Client: The target is sarcosine oxidase subunit gamma from Actinomycetota: MSRLAAHGVSVDVPAGWEAELSTQPDPAMLDSSLESSDASLVVVHAANFSLPAERGDYGSGAVEIMDRGGIFAALIEFDGASAKSKLFAHEGFPTRLEPADFAPDQLHLSLPGQAGLQQFFHMGSRAFCLYTVIGSYSMRNLLVPELNRMLSGMSIG

The starting minibinder is: MKKEQRYEQDDDYEVIIYKENGKKTMILYSKKKNKELKKKEFDNSVSWFSVLQFGIRQYFEELKK

Co-folded model of the target and the binder:
């Protein structure tokens, strides 16, 4: 068991899991017409398999090597203004995901047998997406409880 | 084959993202006007997180008008 903690985010990493907590720059710098921000946005990646060093924010590079029993989770912070939109209107960290809510059409990268769930929420003035991928939809009743145990060790604030 | 994700911001606006021809595209769409208010293409190397966050920023910029 190890613990990662930074920027008001804490992750207890159970045996058999790997996690990385990092930050990334505000993508508003992609368009010069937008006001720049100095905010660093938190990204947590966690998996019950070894995370490859080269991977995308939504798990490209990792989900391709994931087997049927694999789980990948990304907690992705959006800028604080986002907390005001209806997309992020749900208050609270989603610690009990339901197997029935996982679907292939939730995924940005759809691989055979995989399913995912995107949940947007806010914590005070902070906005987050929890993006999760399971290695097989057919095993969702086994994999989602394992994911929930991992999520129960995560906190914001 | 085009697969898109739609992120409703309110009763009128949504952010639409998709990949086509090796490019990632963001659209800020008004359902009430049935109109694309902004469209931007990004290189495939730009993360989906960045594309989506850019789109959400465009939504808030539109509200300031």
């Amino acid at each position: 068991m190890s613990r990662l903690a930074a920027h008001g985010v804490s992750v207890d990493v159970p045996a058999g899991w790997e996690a990385e907590l990092s930050t990334q720059p505000d993508p508003a710098m992609l368009d010069s017409s937008l006001e720049s921000s100095d905010a660093s946005l938190v990204v947590v990646h966690a998996a019950n398999f070894s995370l490859p060093a080269e991977r995308g924010d939504y798990g490209s590079g990792a989900v391709e090597i994931m087997d049927r029993g694999g789980i990948f989770a990304a907690l992705i912070e959006f800028d604080g203004a986002s907390a005001k939109s209806k997309l992020f209107a749900h208050e609270g960290f989603p610690t009990r995901l339901e197997p029935a809510d996982f679907a292939p059409d939730q995924l940005h990268l759809s691989l055979p047998g995989q399913a995912g769930l995107q949940q947007f929420f806010h914590m005070g003035s902070r906005a987050f997406c929890l993006y999760t991928v399971i290695g097989s939809y057919s095993m969702r009743n086994l994999l989602v409880p394992e994911l929930n145990r991992m999520l129960s060790g995560m906190s914001i604030g | 084959m085009k697969k898109e994700q739609r992120y409703e911001q309110d009763d009128d606006y949504e952010v639409i993202i998709y990949k086509e021809n090796g490019k990632k595209t963001m659209i800020l769409y008004s359902k009430k006007k049935n109109k694309e208010l902004k469209k931007k293409e990004f290189d495939n190397s730009v993360s989906w997180f960045s594309v989506l966050q850019f789109g959400i920023r465009q939504y808030f910029e539109e509200l300031k008008k």

Consultant: All structures and outcomes here are model predictions, untested by experiment.

Client: The first design puts tyrosine in place of the binder's Glu8, a strand residue that grazes target Leu87. Is binding up, down or flat?

Consultant: Sharply down, by prediction. No reliable bound arrangement emerges. So light a contact explains little, though a bulky ring may not fit beside this target loop.

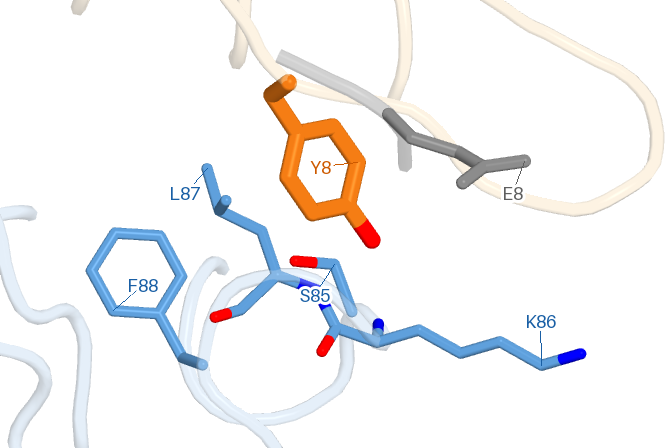
Tyrosine replacing Glu8, overlaid on the parent's pose near target Lys86 and Leu87, with the old side chain gray, the new orange and target residues blue. Here and below, any dashes link polar atoms that lie close in one sampled model; the description keeps to bonds found in a majority of the models.

Client: Would arginine for Glu8, isoleucine for Phe42, asparagine for Leu52 and tryptophan for Phe60 together mature affinity? On the target, Glu8 grazes Leu87, Phe42 meets Leu30, Leu52 meets Phe78 and Phe120, and Phe60 covers Ala81, Ser82, Lys84 and Ser85.

Consultant: No, predicted affinity erodes badly, and the binder has no convincing placement. Polar asparagine probably suits two aromatic rings poorly, but no change is isolated.

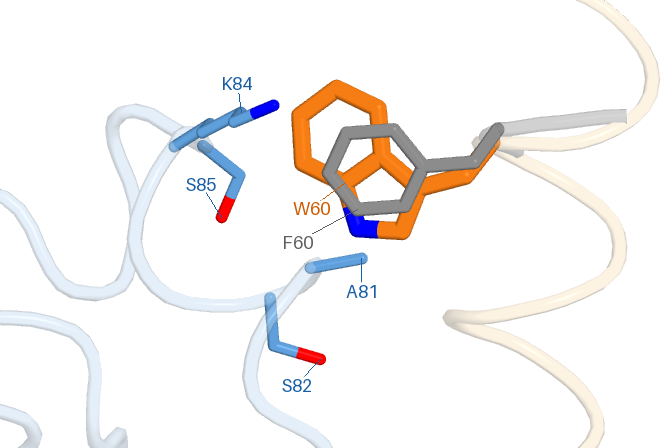
Tryptophan replacing Phe60, overlaid on the parent's pose near target Ala81, Ser82, Lys84 and Ser85.

Client: What happens with arginine in place of Phe49, a helix residue lying against target Asp57, Tyr58, Ile76 and Phe78?

Consultant: Predicted affinity rises, and this becomes the parent sequence. Arginine contacts target Gln24, Leu41, Asp57 and Ile76, while binder Gln53 gains hydrogen bonds to target Asp79 and Ser82. Arginine plausibly suits this mixed site, offering a hydrocarbon stem to isoleucine and a positive tip near aspartate.

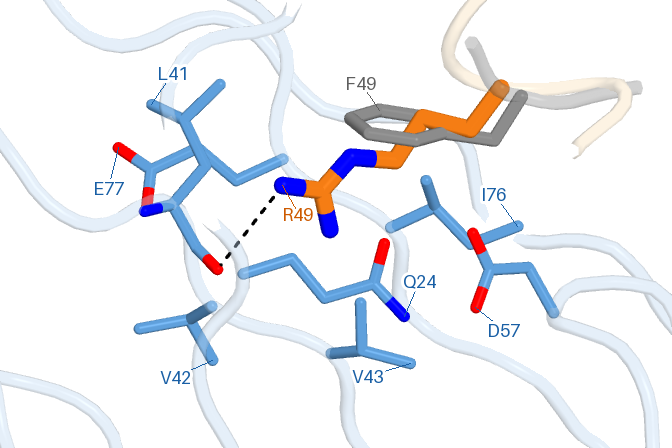
Arginine replacing Phe49 among target Gln24, Leu41, Asp57 and Ile76.

Client: Does asparagine in place of the helix's Arg57 outperform that parent? The arginine forms salt bridges with target Asp26 and Asp79 and touches Ala28 and Leu34.

Consultant: Yes, it is predicted to, and it is carried forward. Asparagine only brushes target Ala28, and binder Gln53 loses a hydrogen bond to target Asp79. The contacts don't explain the gain.

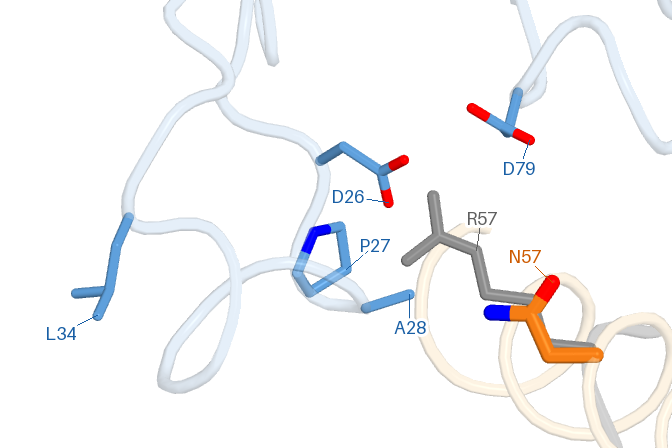
Asparagine replacing Arg57 near target Asp26, Ala28 and Asp79.

Client: Tell me if asparagine for Gln9, leucine for Arg49, glutamate for Gln53 and lysine for Tyr59 compromise binding. On the target, Gln9 hydrogen-bonds to Ser85 and Lys86, Arg49 rests on Ile76 and Phe78, Gln53 bonds to Asp79 and Ser82, and Tyr59 touches Ser85.

Consultant: Yes, predicted binding is severely compromised, with no dependable docking. Glutamate may be repelled by target Asp79, although any of the changes could contribute.

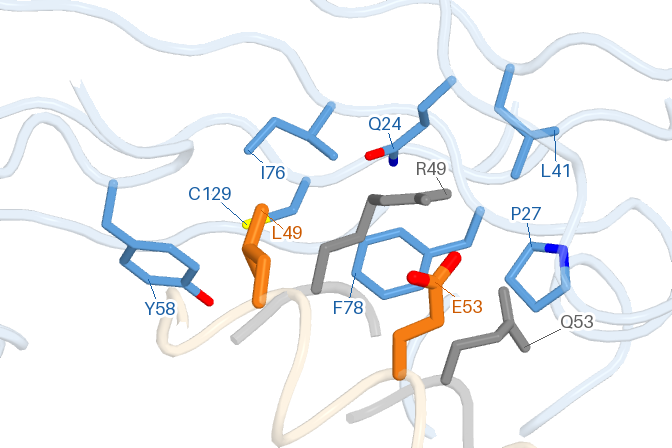
Leucine replacing Arg49 and glutamate replacing Gln53 near target Ile76 and Phe78.

Client: Up, down or flat for isoleucine in place of Tyr7? That strand residue nestles against target Leu87, Gln118 and Phe120, hydrogen-bonding to Gln118.

Consultant: Flat in the model, so the parent stays. Isoleucine keeps target Leu87 and Phe120 but loses Gln118, and hydrogen bonds shift elsewhere. Hydrophobic contact seems to matter more here than the hydroxyl.

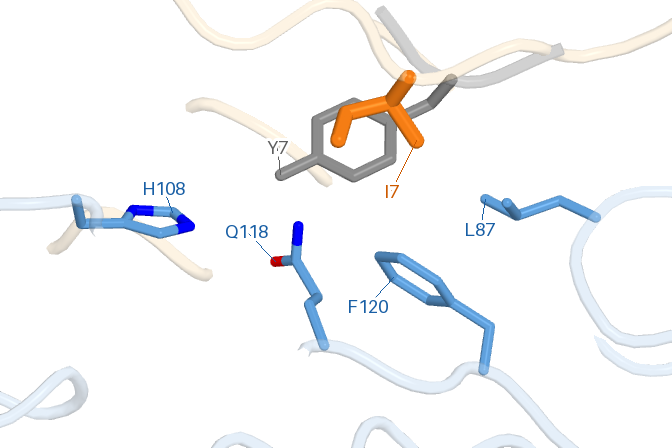
Isoleucine replacing Tyr7 near target Leu87, Gln118 and Phe120.

Client: Would asparagine for Asp10, leucine for Arg49, phenylalanine for Ser50 and threonine for Ile56 mature affinity? On the target, Asp10 skims Lys86, Arg49 meets Ile76 and Phe78, Ser50 skims Pro27, and Ile56 meets Ser82 and Phe88.

Consultant: No, expected affinity erodes steeply, and the complex is uncertain. Losing arginine's charge or isoleucine's hydrophobic surface could be responsible, as could crowding by phenylalanine.

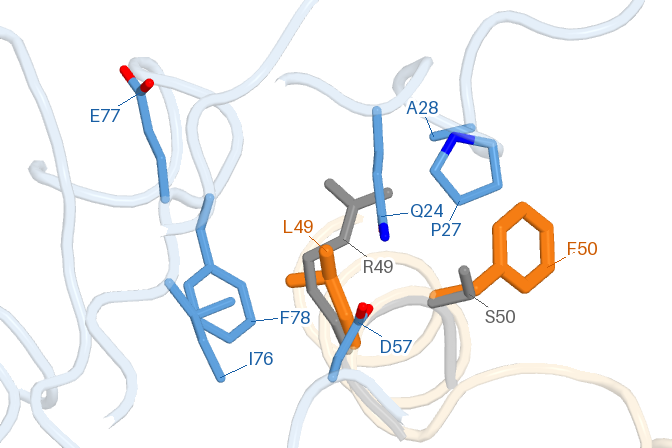
Leucine replacing Arg49 and phenylalanine replacing Ser50, overlaid on the parent's pose near target Pro27, Asp57 and Ile76.

Client: What happens with tryptophan in place of Gln9? This loop residue hydrogen-bonds to target Ser85 and pairs backbones with Lys86.

Consultant: Predicted affinity falls heavily, leaving no trustworthy binding geometry. The large ring may obstruct the close approach that backbone pairing needs.

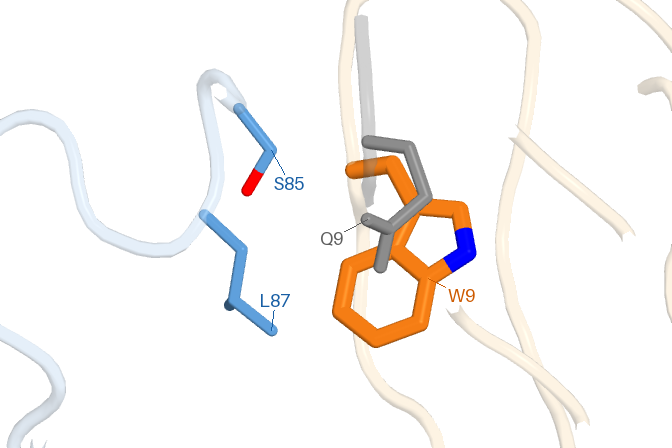
Tryptophan replacing Gln9 near target Ser85 and Leu87.

Client: Does a design with phenylalanine for Tyr7, arginine for Glu8, glycine for Arg49 and threonine for Phe60 outperform the parent? On the target, Tyr7 meets Leu87, Gln118 and Phe120, Glu8 skims Lys86 and Leu87, Arg49 meets Ile76 and Phe78, and Phe60 covers Ala81, Ser82, Lys84 and Ser85.

Consultant: No, it is predicted to underperform greatly. Phenylalanine keeps tyrosine's packing and arginine grazes target Leu87, but glycine offers only a backbone bond to target Asp57, and threonine has no lasting contact. Stripping both helix side chains is a likely cause.

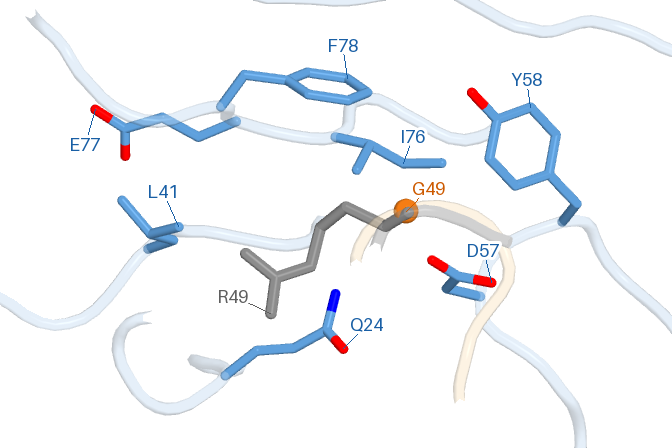
Glycine replacing Arg49 near target Asp57, Ile76 and Phe78.

Client: Tell me if arginine in place of Phe60, lifting that ring off target Ala81, Ser82, Lys84 and Ser85, compromises binding.

Consultant: Yes, predicted binding suffers greatly. Of those residues, arginine keeps only Ala81. A flat ring probably covers this stretch better than a flexible chain, whose charge may also repel target Lys84.

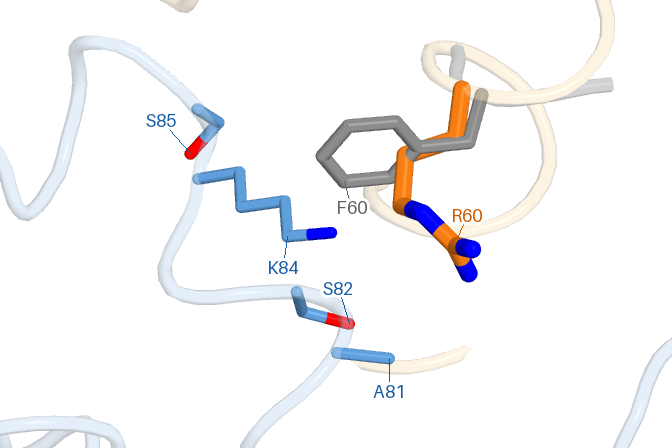
Arginine replacing Phe60 beside target Ala81, Ser82, Lys84 and Ser85.

Client: Up, down or flat for tryptophan in place of Tyr59, a helix residue leaning on target Ser85?

Consultant: Flat, as modelled, and it isn't kept. Tryptophan touches the same serine, while binder Phe60 loses it. The larger ring apparently finds nothing more to grip.

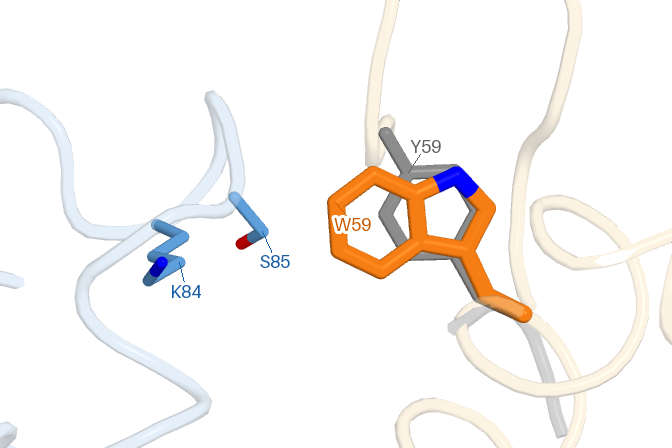
Tryptophan replacing Tyr59 near target Lys84 and Ser85.

Client: Would phenylalanine in place of Leu52, which sits in the helix against target Phe78 and Phe120, mature affinity?

Consultant: No, computed affinity erodes sharply. Phenylalanine retains both partners and adds target Leu87, so the contacts alone don't account for it. Perhaps the space fits leucine and a rigid ring strains it.

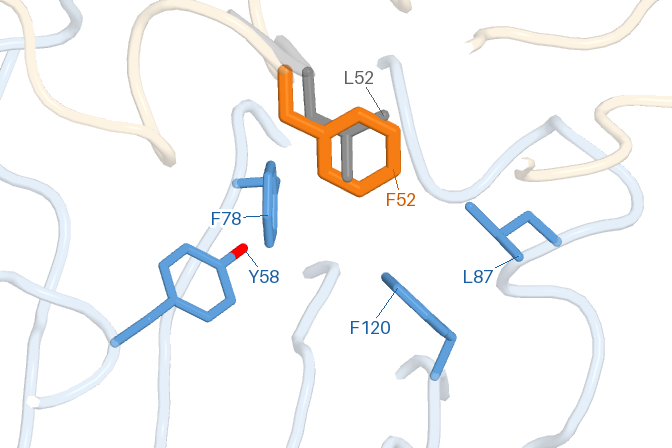
Phenylalanine replacing Leu52 among target Phe78, Leu87 and Phe120.

Client: What happens with histidine for Lys3, leucine for Gln9, serine for Asp10 and leucine for Ile17? Gln9 bonds to target Ser85 and Lys86, while the others skim target Ser110, Lys86 and His108, respectively.

Consultant: Predicted affinity rises, giving a new parent sequence. Leu9 gives up the bond to target Ser85, keeps the backbone pairing with Lys86 and packs against Leu87. Binder His3 has no steady contact, and Ser10 and Leu17 remain peripheral. The leucine-to-leucine contact may help, but the credit belongs to the group.

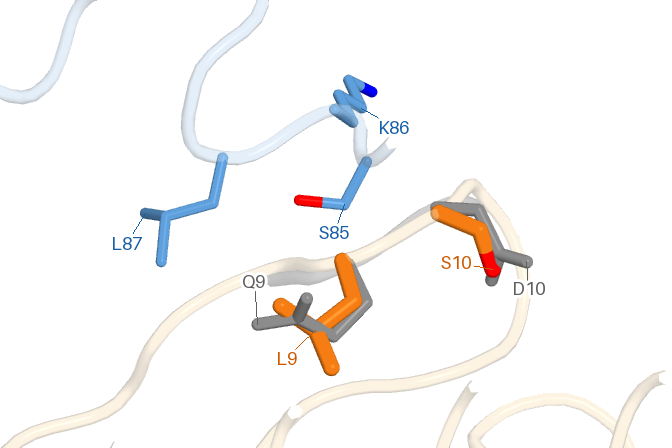
Leucine replacing Gln9 and serine replacing Asp10 near target Ser85, Lys86 and Leu87.

Client: Do tyrosine for Leu9, methionine for both Arg49 and Ser50, and lysine for Ile56 outperform that parent? On the target, Leu9 engages Lys86 and Leu87, Arg49 now salt-bridges Asp57 while touching Ile76 and Phe78, Ser50 hydrogen-bonds to Asp26, and Ile56 meets Ser82 and Phe88.

Consultant: No, the design is expected to underperform badly, with no credible docking. It removes a salt bridge, adds loop bulk and puts charge beside target Phe88, any of which could hurt.

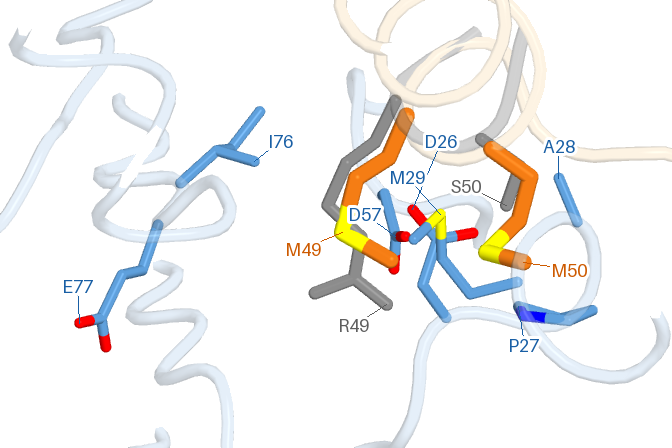
Methionines replacing Arg49 and Ser50, overlaid on the parent's pose near target Asp26, Asp57 and Ile76.

Client: Tell me if glycine in place of Glu8 compromises binding. The glutamate now salt-bridges target Lys86 and pairs backbones with Leu87.

Consultant: No, predicted binding is intact, though the parent stays. Glycine loses the salt bridge but keeps the backbone bond. Together with the earlier tyrosine, this suggests the side chain is dispensable but bulk is unwelcome.

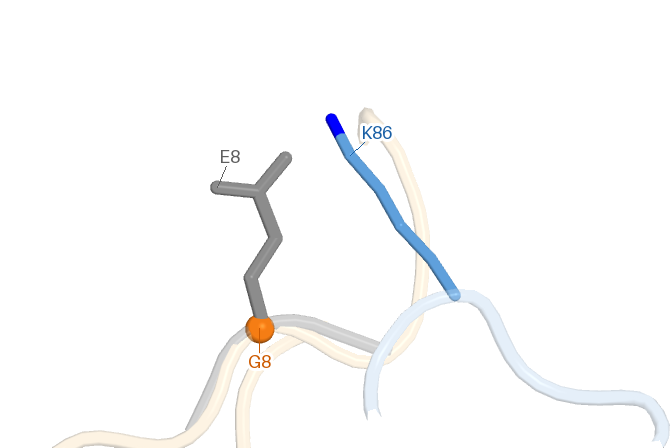
Glycine replacing Glu8 beside target Lys86.

Client: Up, down or flat with histidine for both Trp48 and Phe54, alanine for Arg49 and asparagine for Tyr59? On the target, Trp48 meets Tyr58 and His108, Arg49 engages Asp57, Ile76 and Phe78, Phe54 skims Ala28, and Tyr59 skims Ser85.

Consultant: Far down, by prediction. His48 keeps tryptophan's partners, but His54 and Asn59 make no lasting contact. Ala49 touches target Phe78 and bonds to Asp57 through its backbone, losing the salt bridge and Ile76. Smaller side chains probably thin the interface collectively.

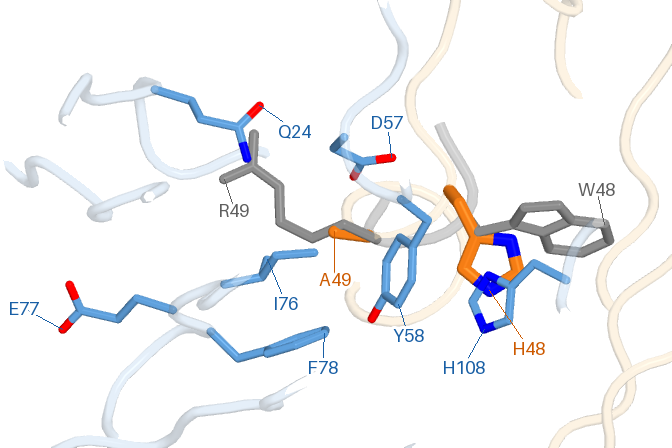
Alanine replacing Arg49 and histidine replacing Trp48 near target Asp57, Tyr58, Phe78 and His108.

Client: Would threonine in place of Gln5 mature affinity? This strand residue hydrogen-bonds to target Gln118 and the Asp105 backbone, and rests on His108.

Consultant: No, predicted affinity erodes. Threonine holds no steady contact, probably because it is too short to reach those partners.

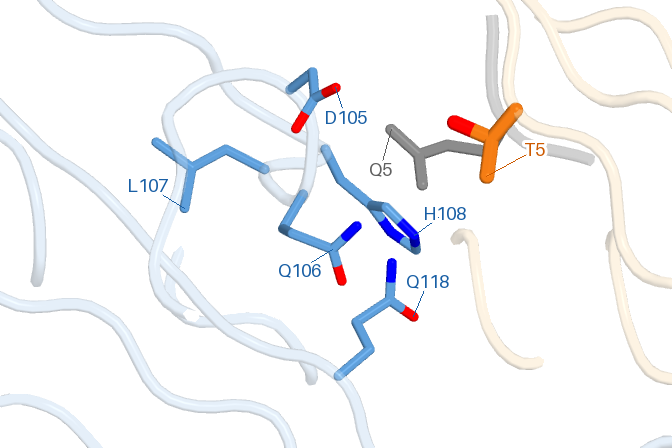
Threonine replacing Gln5 near target Asp105, His108 and Gln118.

Client: Which design is best overall, and what does this target want?

Consultant: The best carries His3, Leu9, Ser10, Leu17, Arg49 and Asn57, and is predicted to bind far better than the start, with a confidently modelled interface: MKHEQRYELSDDYEVILYKENGKKTMILYSKKKNKELKKKEFDNSVSWRSVLQFGINQYFEELKK

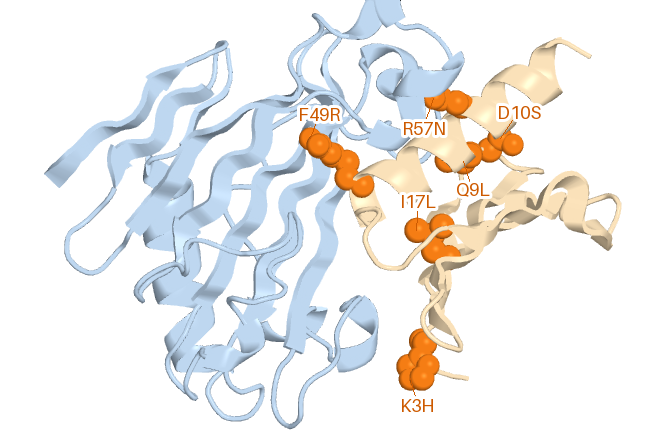
The final complex, with target pale blue, binder pale orange and changed side chains as orange spheres.

Along the binder's helix, the predictions favor arginine at 49 beside target Asp57 and Ile76, leucine at 52 against target Phe78 and Phe120, and phenylalanine at 60 over target Ala81, Ser82 and Lys84. Asparagine is preferred to arginine at 57. Binder Trp48, Gln53 and Ile56 also carry the interface, though none was changed alone.

Along the binder's strand and loop, they favor glutamine's polar reach at 5, a hydrophobic side chain at 7 against target Leu87 and Phe120, and backbone pairing of 8 and 9 with target Leu87 and Lys86. They argue against bulky rings at 8, 9 and 52, arginine at 60 and shortening 5, and suggest caution about giving up Arg49.